# Shaping a nanobody against a bacterial SET domain

The target is a bacterial protein containing a SET domain, a fold best known from lysine methyltransferases. The site is rich in aromatic side chains and spans a short strand, neighboring loops and the C-terminal tail.

Target sequence: MAKKQHSKLGSRVYKAASTIHGVGLFAKQAISEGEYIGTYEGPKAKRDGTYVLWVFEEGKEPVGRSGRNLLRYLNHQDEGNAEFDGFDLYALRDIEPDEEITFDYGGWEEE

Starting nanobody: QVQLVESGGALVQPGGSLRLSCAASGFTISGYTMRWYRQAPGKEREWVAGIILPYDFISYEDSVKGRFTISRDDARNTVYLQMNSLKPEDTAVYYCAKSYYYDANEDALYWGQGTQVTVSS

Modelled complex:
């Protein structure tokens, strides 16, 4: 069973001006490939909207969260360096200190 | 090159119906989440309805649920918004948007020019 660290997200990441778009999310220290970064947290969403992250699992109703923590500042990249598994964010490759953390906003769709 | 062209807006009486169309060119809508927004004079733009791909997950803003229906026609590369039981508070310019499934700060990839819907006696 993968261990999720009870570390404060703000000790791992920070928000700052982004060269991609507006405000982005950046690593405070190195993050290894496959490492858990944080969980997208916020109230359960009743409908789609800004900052609502949806999780679609086969045979289950979709679940959405209206993001309230630092992960709402993640910017999009087609080949982002992180990816959500459910609401949990994991590094797809090594991320260096002060590197922007990104995910593919359309990343659940294959082919 | 990428374009979204909304049409179908009109002046209509309360209780009436309209169907808005959003014709897309320069991309295939089946690969993207498509959303409708509206903006009334002096107000901020607000989300109305959306289809999230790949699951065709449809959702609506509370005030339009049960009255509006979003749909798509992939063969015509067009998204529709069927609006029934229209009320004066539905008066707005309606915009179609090409989006990712996750909407950060209304950062749609592309916006249409909008179509005016006016609901009054």
């Amino acid at each position: 069973m993968a261990k999720k660290q009870h570390s404060k997200l703000g000790s791992r990441v920070y928000k700052a001006a982004s060269t991609i778009h507006g405000v982005g999310l950046f690593a405070k220290q190195a993050i290894s490939e496959g490492e858990y970064i944080g969980t997208y947290e916020g109230p359960k969403a009743k409908r789609d909207g800004t900052y609502v992250l949806w999780v679609f699992e086969e045979g289950k109703e979709p679940v959405g969260r209206s993001g309230r923590n630092l992960l709402r500042y993640l910017n999009h990249q087609d080949e982002g360096n992180a990816e959500f598994d459910g609401f949990d964010l994991y590094a797809l490759r090594d991320i260096e200190p002060d590197e922007e953390i990104t995910f593919d906003y359309g990343g659940w769709e294959e082919e | 090159q990428v374009q979204l062209v909304e049409s179908g807006g009109a002046l209509v009486q309360p209780g009436g119906s309209l169907r808005l169309s959003c014709a897309a060119s320069g991309f295939t809508i089946s690969g993207y989440t498509m959303r409708w927004y509206r903006q009334a004079p002096g107000k901020e733009r607000e989300w109305v309805a959306g289809i999230i791909l790949p699951y065709d997950f449809i959702s609506y803003e509370d005030s339009v649920k049960g009255r509006f229906t979003i749909s798509r026609d992939d063969a015509r590369n067009t998204v529709y918004l069927q609006m029934n039981s229209l009320k004066p508070e539905d008066t707005a310019v309606y915009y179609c948007a090409k989006s990712y499934y996750y909407d950060a700060n209304e950062d749609a990839l592309y916006w249409g020019q909008g179509t005016q819907v006016t609901v009054s006696s």

Nothing was measured in a lab: structures were predicted, and each outcome was judged from the computed interface. Numbering is sequential along each chain, rather than by an antibody scheme.

Initially, the nanobody's CDR2 loop covered target W54 and F56, while CDR3 lay against target Y51 and Y105. Each candidate made substitutions in the current lead, the best nanobody so far.

## CDR2 and target F56

With Y55M+S59Y, the nanobody's predicted hold loosened sharply. Binder Y55 had rested against target F56 and W108, while binder S59 hydrogen-bonded to the backbone of target D48. No reliable pose emerged to show what replaced those contacts.

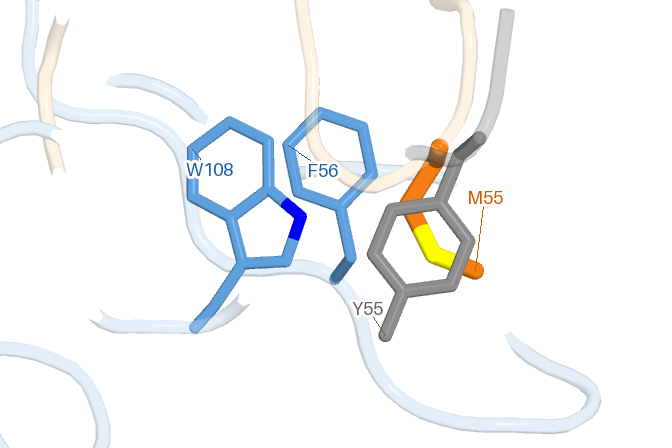
Y55M overlaid on the earlier pose, with the old side chain gray, the new one orange, and target F56 and W108 blue. The close-ups each come from a single predicted structure, whose polar contacts are dashed; the text goes by what most predictions agree on, which may be fewer bonds.

My read on Y55M alone: probably a large loss in predicted affinity. The model again could not place the nanobody with confidence. Methionine is hydrophobic but lacks a flat ring, which may matter against two aromatic partners.

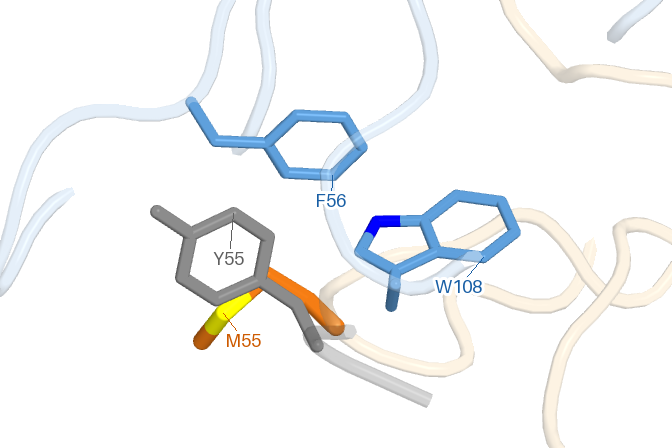
Y55M beside target F56 and W108.

## Target D48 and the strand beside CDR3

S59D+Y101F likely disfavored complex formation strongly, leaving the modelled pose uncertain. Aspartate may have been repelled by target D48. Phenylalanine removed the hydroxyl from a CDR3 ring that had touched target L53, Y105, G106 and W108.

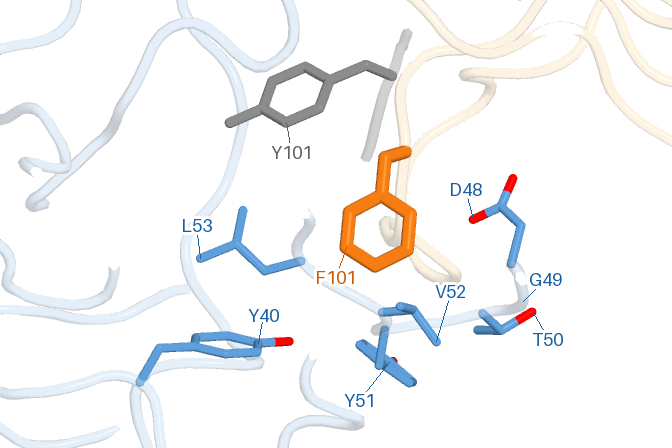
Y101F overlaid on the earlier pose, with target Y40, Y51 and L53.

With D103L+E106H, the computed grip weakened greatly, and no dependable pose remained. Binder D103 had hydrogen-bonded to target T50, something a leucine side chain cannot do. Binder E106 had only grazed T50, though either change could have mattered.

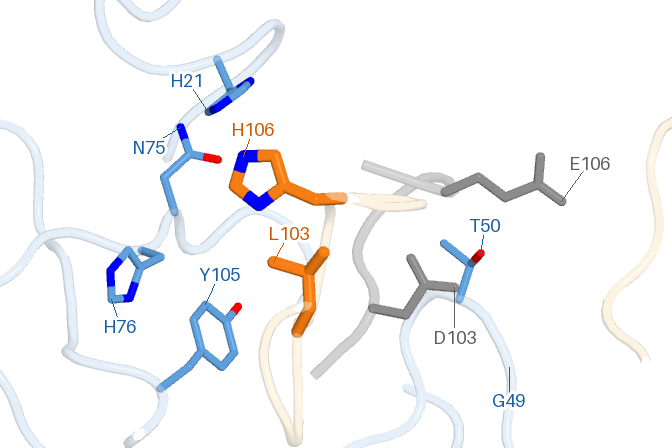
D103L+E106H with target H21, T50 and Y105.

My reading of L53P+F57Y+N105V: probably a steep drop in predicted affinity, with no settled pose. Binder L53 and N105 had been peripheral, whereas binder F57 nestled against target W54, F56 and P62. A hydroxyl might suit that greasy patch poorly, or proline might distort CDR2.

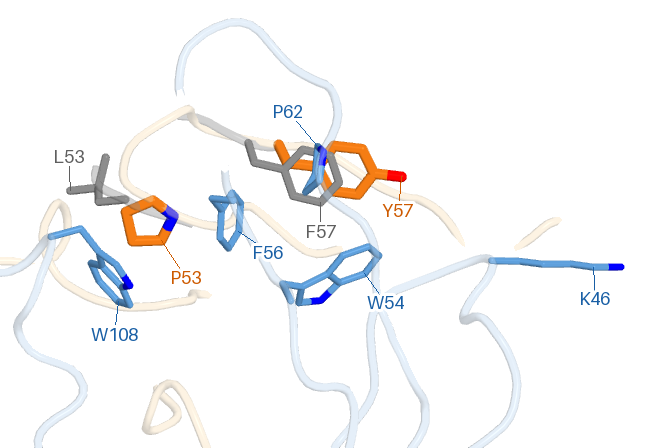
F57Y and L53P with target W54, F56, P62 and W108.

L53R+Y100K+Y102F was predicted to hinder complex formation severely. Binder Y100 had hydrogen-bonded to target H76, and binder Y102 to target Y40. The substitutions removed the former's ring and the latter's hydroxyl while adding two positive charges, and the uncertain pose could not separate these effects.

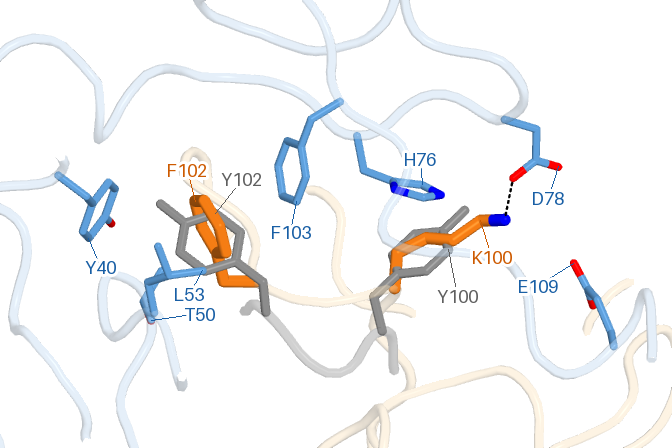
Y102F and Y100K with target Y40, H76 and F103.

## Around the target's tail

With Y55T, the modelled hold slackened dramatically, and the nanobody's placement was unclear. Threonine is probably too short to span target F56 and W108 and, like methionine, offers no aromatic face.

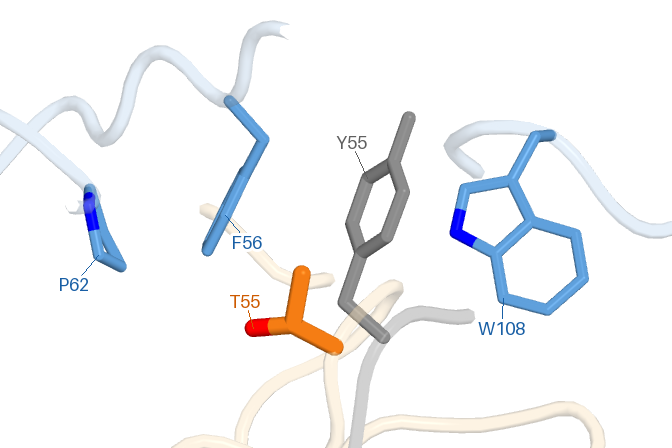
Y55T with target F56, P62 and W108.

My take on Y101H: probably a gain in predicted affinity, making this the current lead. Histidine gave up tyrosine's packing against target L53, Y105 and W108, sat against G106 and G107, and formed a backbone hydrogen bond with G106. The smaller ring may have let the main chains approach. Binder I52 lost contact with target D48.

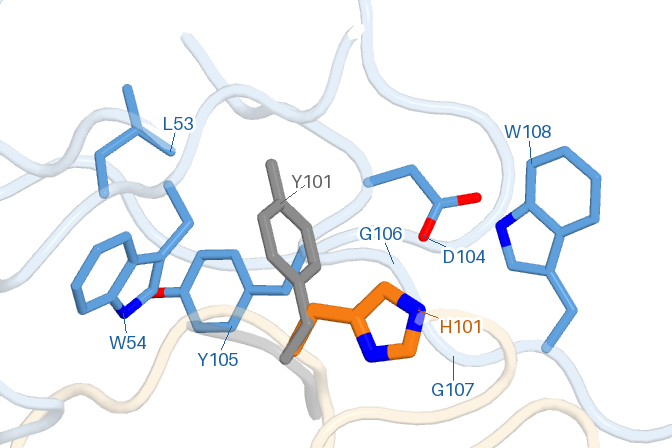
Y101H with target Y105, G106, G107 and W108.

P54V+H101M+D107G likely favored complex formation in the model, and all three were carried forward. Methionine traded the backbone bond and target G107 for packing against target F56, keeping G106; a flexible hydrophobic chain plausibly suited that ring. Binder V54 brushed target E109, where proline had no steady partner by then. Binder G107 lost aspartate's hydrogen bond to target H21. No single substitution could be credited.

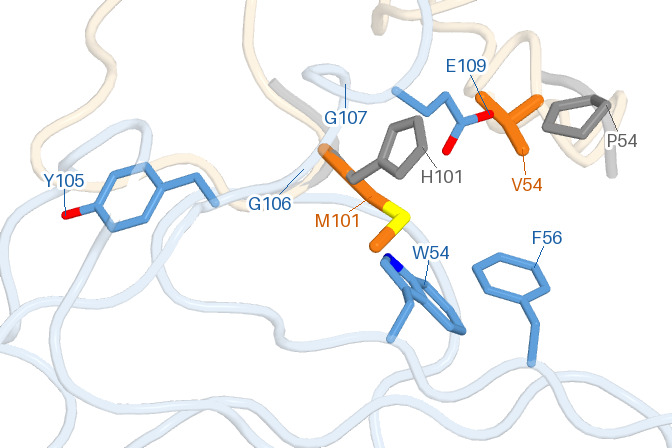
H101M and P54V with target F56, G106 and E109.

With G31S+G107T, the predicted hold tightened, and this became the current lead. In CDR1, position 31 went from skimming target G106 through W108 to skimming E109, while binder position 107 still had no steady contact. Binder T33 gained two hydrogen bonds to target E109, suggesting an indirect benefit, although binder Y102 lost its bond to the backbone of target R72.

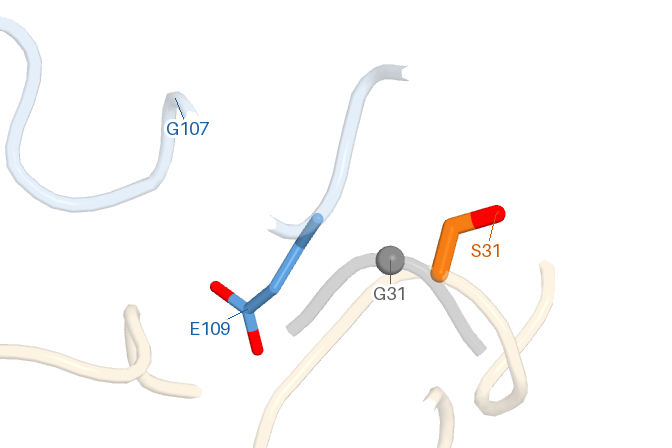
G31S with target G107 and E109.

My read on S31G+M101Y+D103Y: probably far lower computed affinity, without a trustworthy pose. Binder M101 had by now contacted target F56, W108 and E109, and binder D103 paired backbones with target Y51. Two bulky rings may have crowded CDR3, but S31 was removed too.

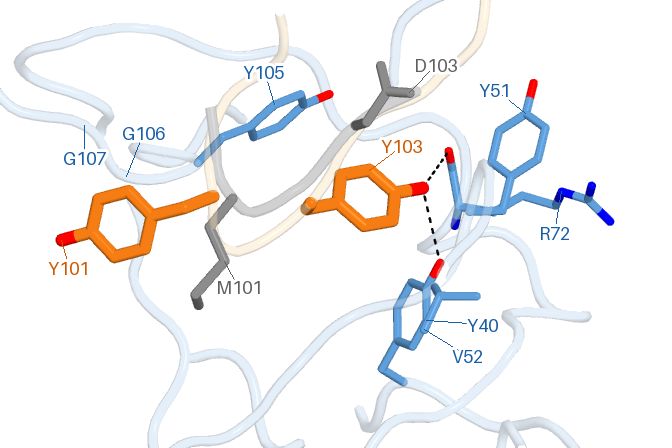
D103Y and M101Y with target Y51, Y105 and G106.

Y32F+N105G likely worked strongly against the modelled complex. Binder F32 leaned on target G107 and E109, where tyrosine had only grazed E109, and binder G105 kept just a light touch on target T50. Binder T33 and V54 both lost their contacts with target E109, which may have outweighed the new packing.

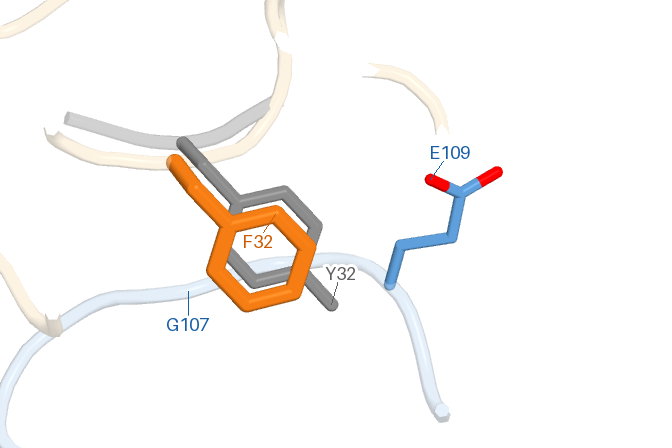
Y32F with target G107 and E109.

## The aromatic surfaces under CDR3 and CDR2

With Y102T, the expected hold became far looser, and no clear pose emerged. Tyrosine had fitted among target Y40, Y51, V52, L53, F103 and Y105, hydrogen-bonding to Y40. Threonine presumably could neither fill that pocket nor reach that partner.

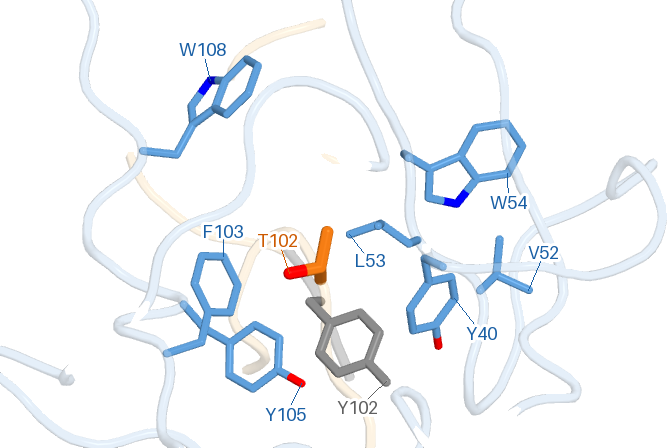
Y102T with target Y40, V52, L53, F103 and Y105.

My assessment of I52L+M101Y: probably a major loss of predicted affinity. Leucine kept target W54 and F56 and added D48. Tyrosine hydrogen-bonded to target G106 and W108 but gave up F56 and E109. Binder T33 and V54 also let go of target E109, so the new bonds may have come at the cost of a better tail arrangement.

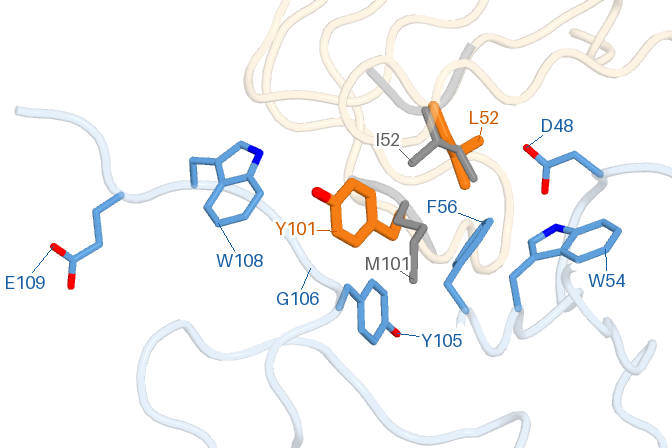
M101Y and I52L with target W54, F56, G106 and W108.

Y55R was predicted to disfavor complex formation heavily, with the pose unresolved. It replaced a ring lying against target F56 with a flexible, charged chain. Together with methionine and threonine, this suggested a need for tyrosine's shape.

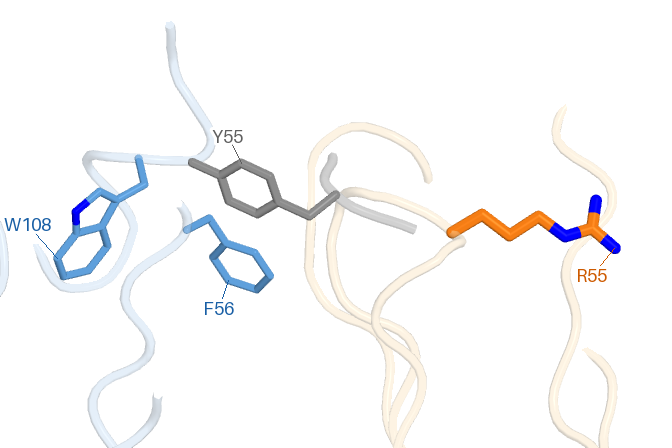
Y55R overlaid on the earlier pose, with target F56 and W108.

With F57Y+Y100K+M101Y, the computed hold weakened drastically. These substitutions altered binder F57 beside target W54, binder Y100 against target H76 and Y105, and binder M101 at the tail. No credible pose showed which mattered most.

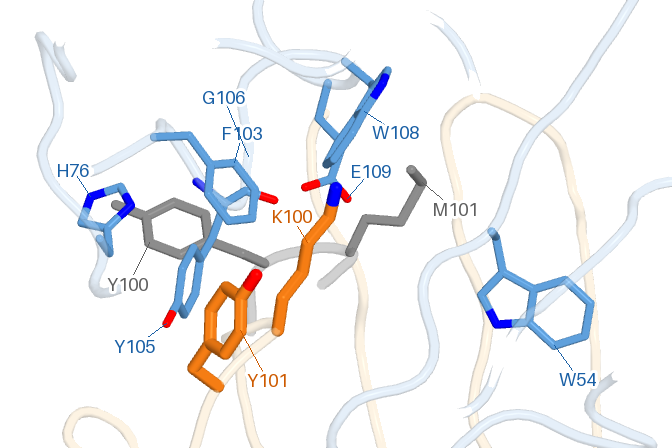
M101Y and Y100K overlaid on the earlier pose, with target H76, Y105 and E109.

My take on F57W: probably a loss in predicted affinity, though a less severe one. Tryptophan retained phenylalanine's partners, target W54, F56 and P62. Farther away, target E109 switched from binder T33 and V54 to binder Y32, hinting that the larger ring shifted the fit.

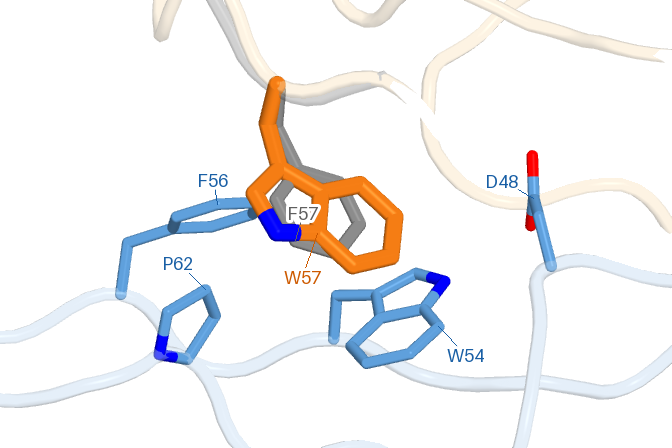
F57W with target W54, F56 and P62.

Y100Q+Y102R+N105D likely impeded complex formation greatly, with no firm pose predicted. Binder N105 had only brushed target H21 and T50, but both tyrosines had pressed against target Y105. Losing their rings and putting a charge in the largely hydrophobic pocket around binder position 102 were plausible costs.

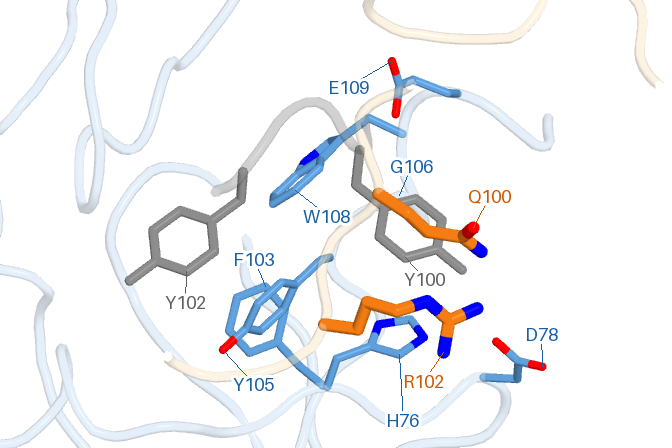
Y102R and Y100Q overlaid on the earlier pose, with target H76, F103 and Y105.

## The whole interface

The best design carried G31S+P54V+Y101M+D107T. Its interface was modelled with confidence, and it was predicted to bind far better than the starting nanobody.

Final sequence: QVQLVESGGALVQPGGSLRLSCAASGFTISSYTMRWYRQAPGKEREWVAGIILVYDFISYEDSVKGRFTISRDDARNTVYLQMNSLKPEDTAVYYCAKSYMYDANETALYWGQGTQVTVSS

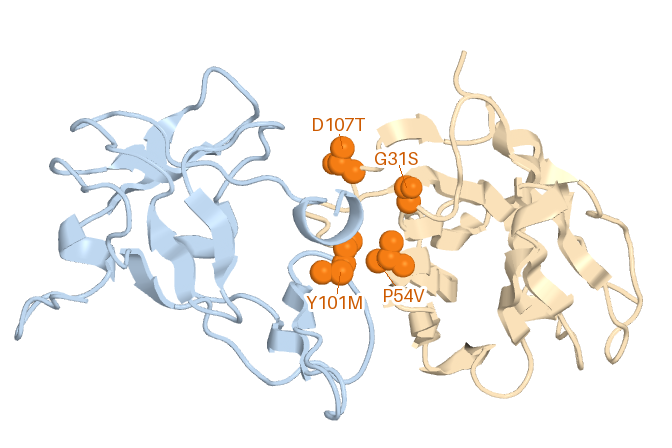
The final complex, with the target pale blue, the binder pale orange and the substituted side chains as orange spheres.

The predictions favored a binder built around aromatic side chains: Y102 in the pocket by target Y40, Y55 against target F56, and F57 beside target W54 and P62. Binder Y100 also supplied a ring against target H76 and Y105, though it was never changed alone. Around target D48, the binder retained a salt bridge from R35, packing from W47 and a hydrogen bond from the small, polar S59.

At the tail, the favored arrangement had a flexible, hydrophobic methionine at binder position 101, with binder V54 and the hydrogen-bonding T33 meeting target E109. The predictions argued against removing the rings at binder positions 55 and 102, enlarging 57, restoring tyrosine at 101, or trading T33's bonds for new contacts elsewhere.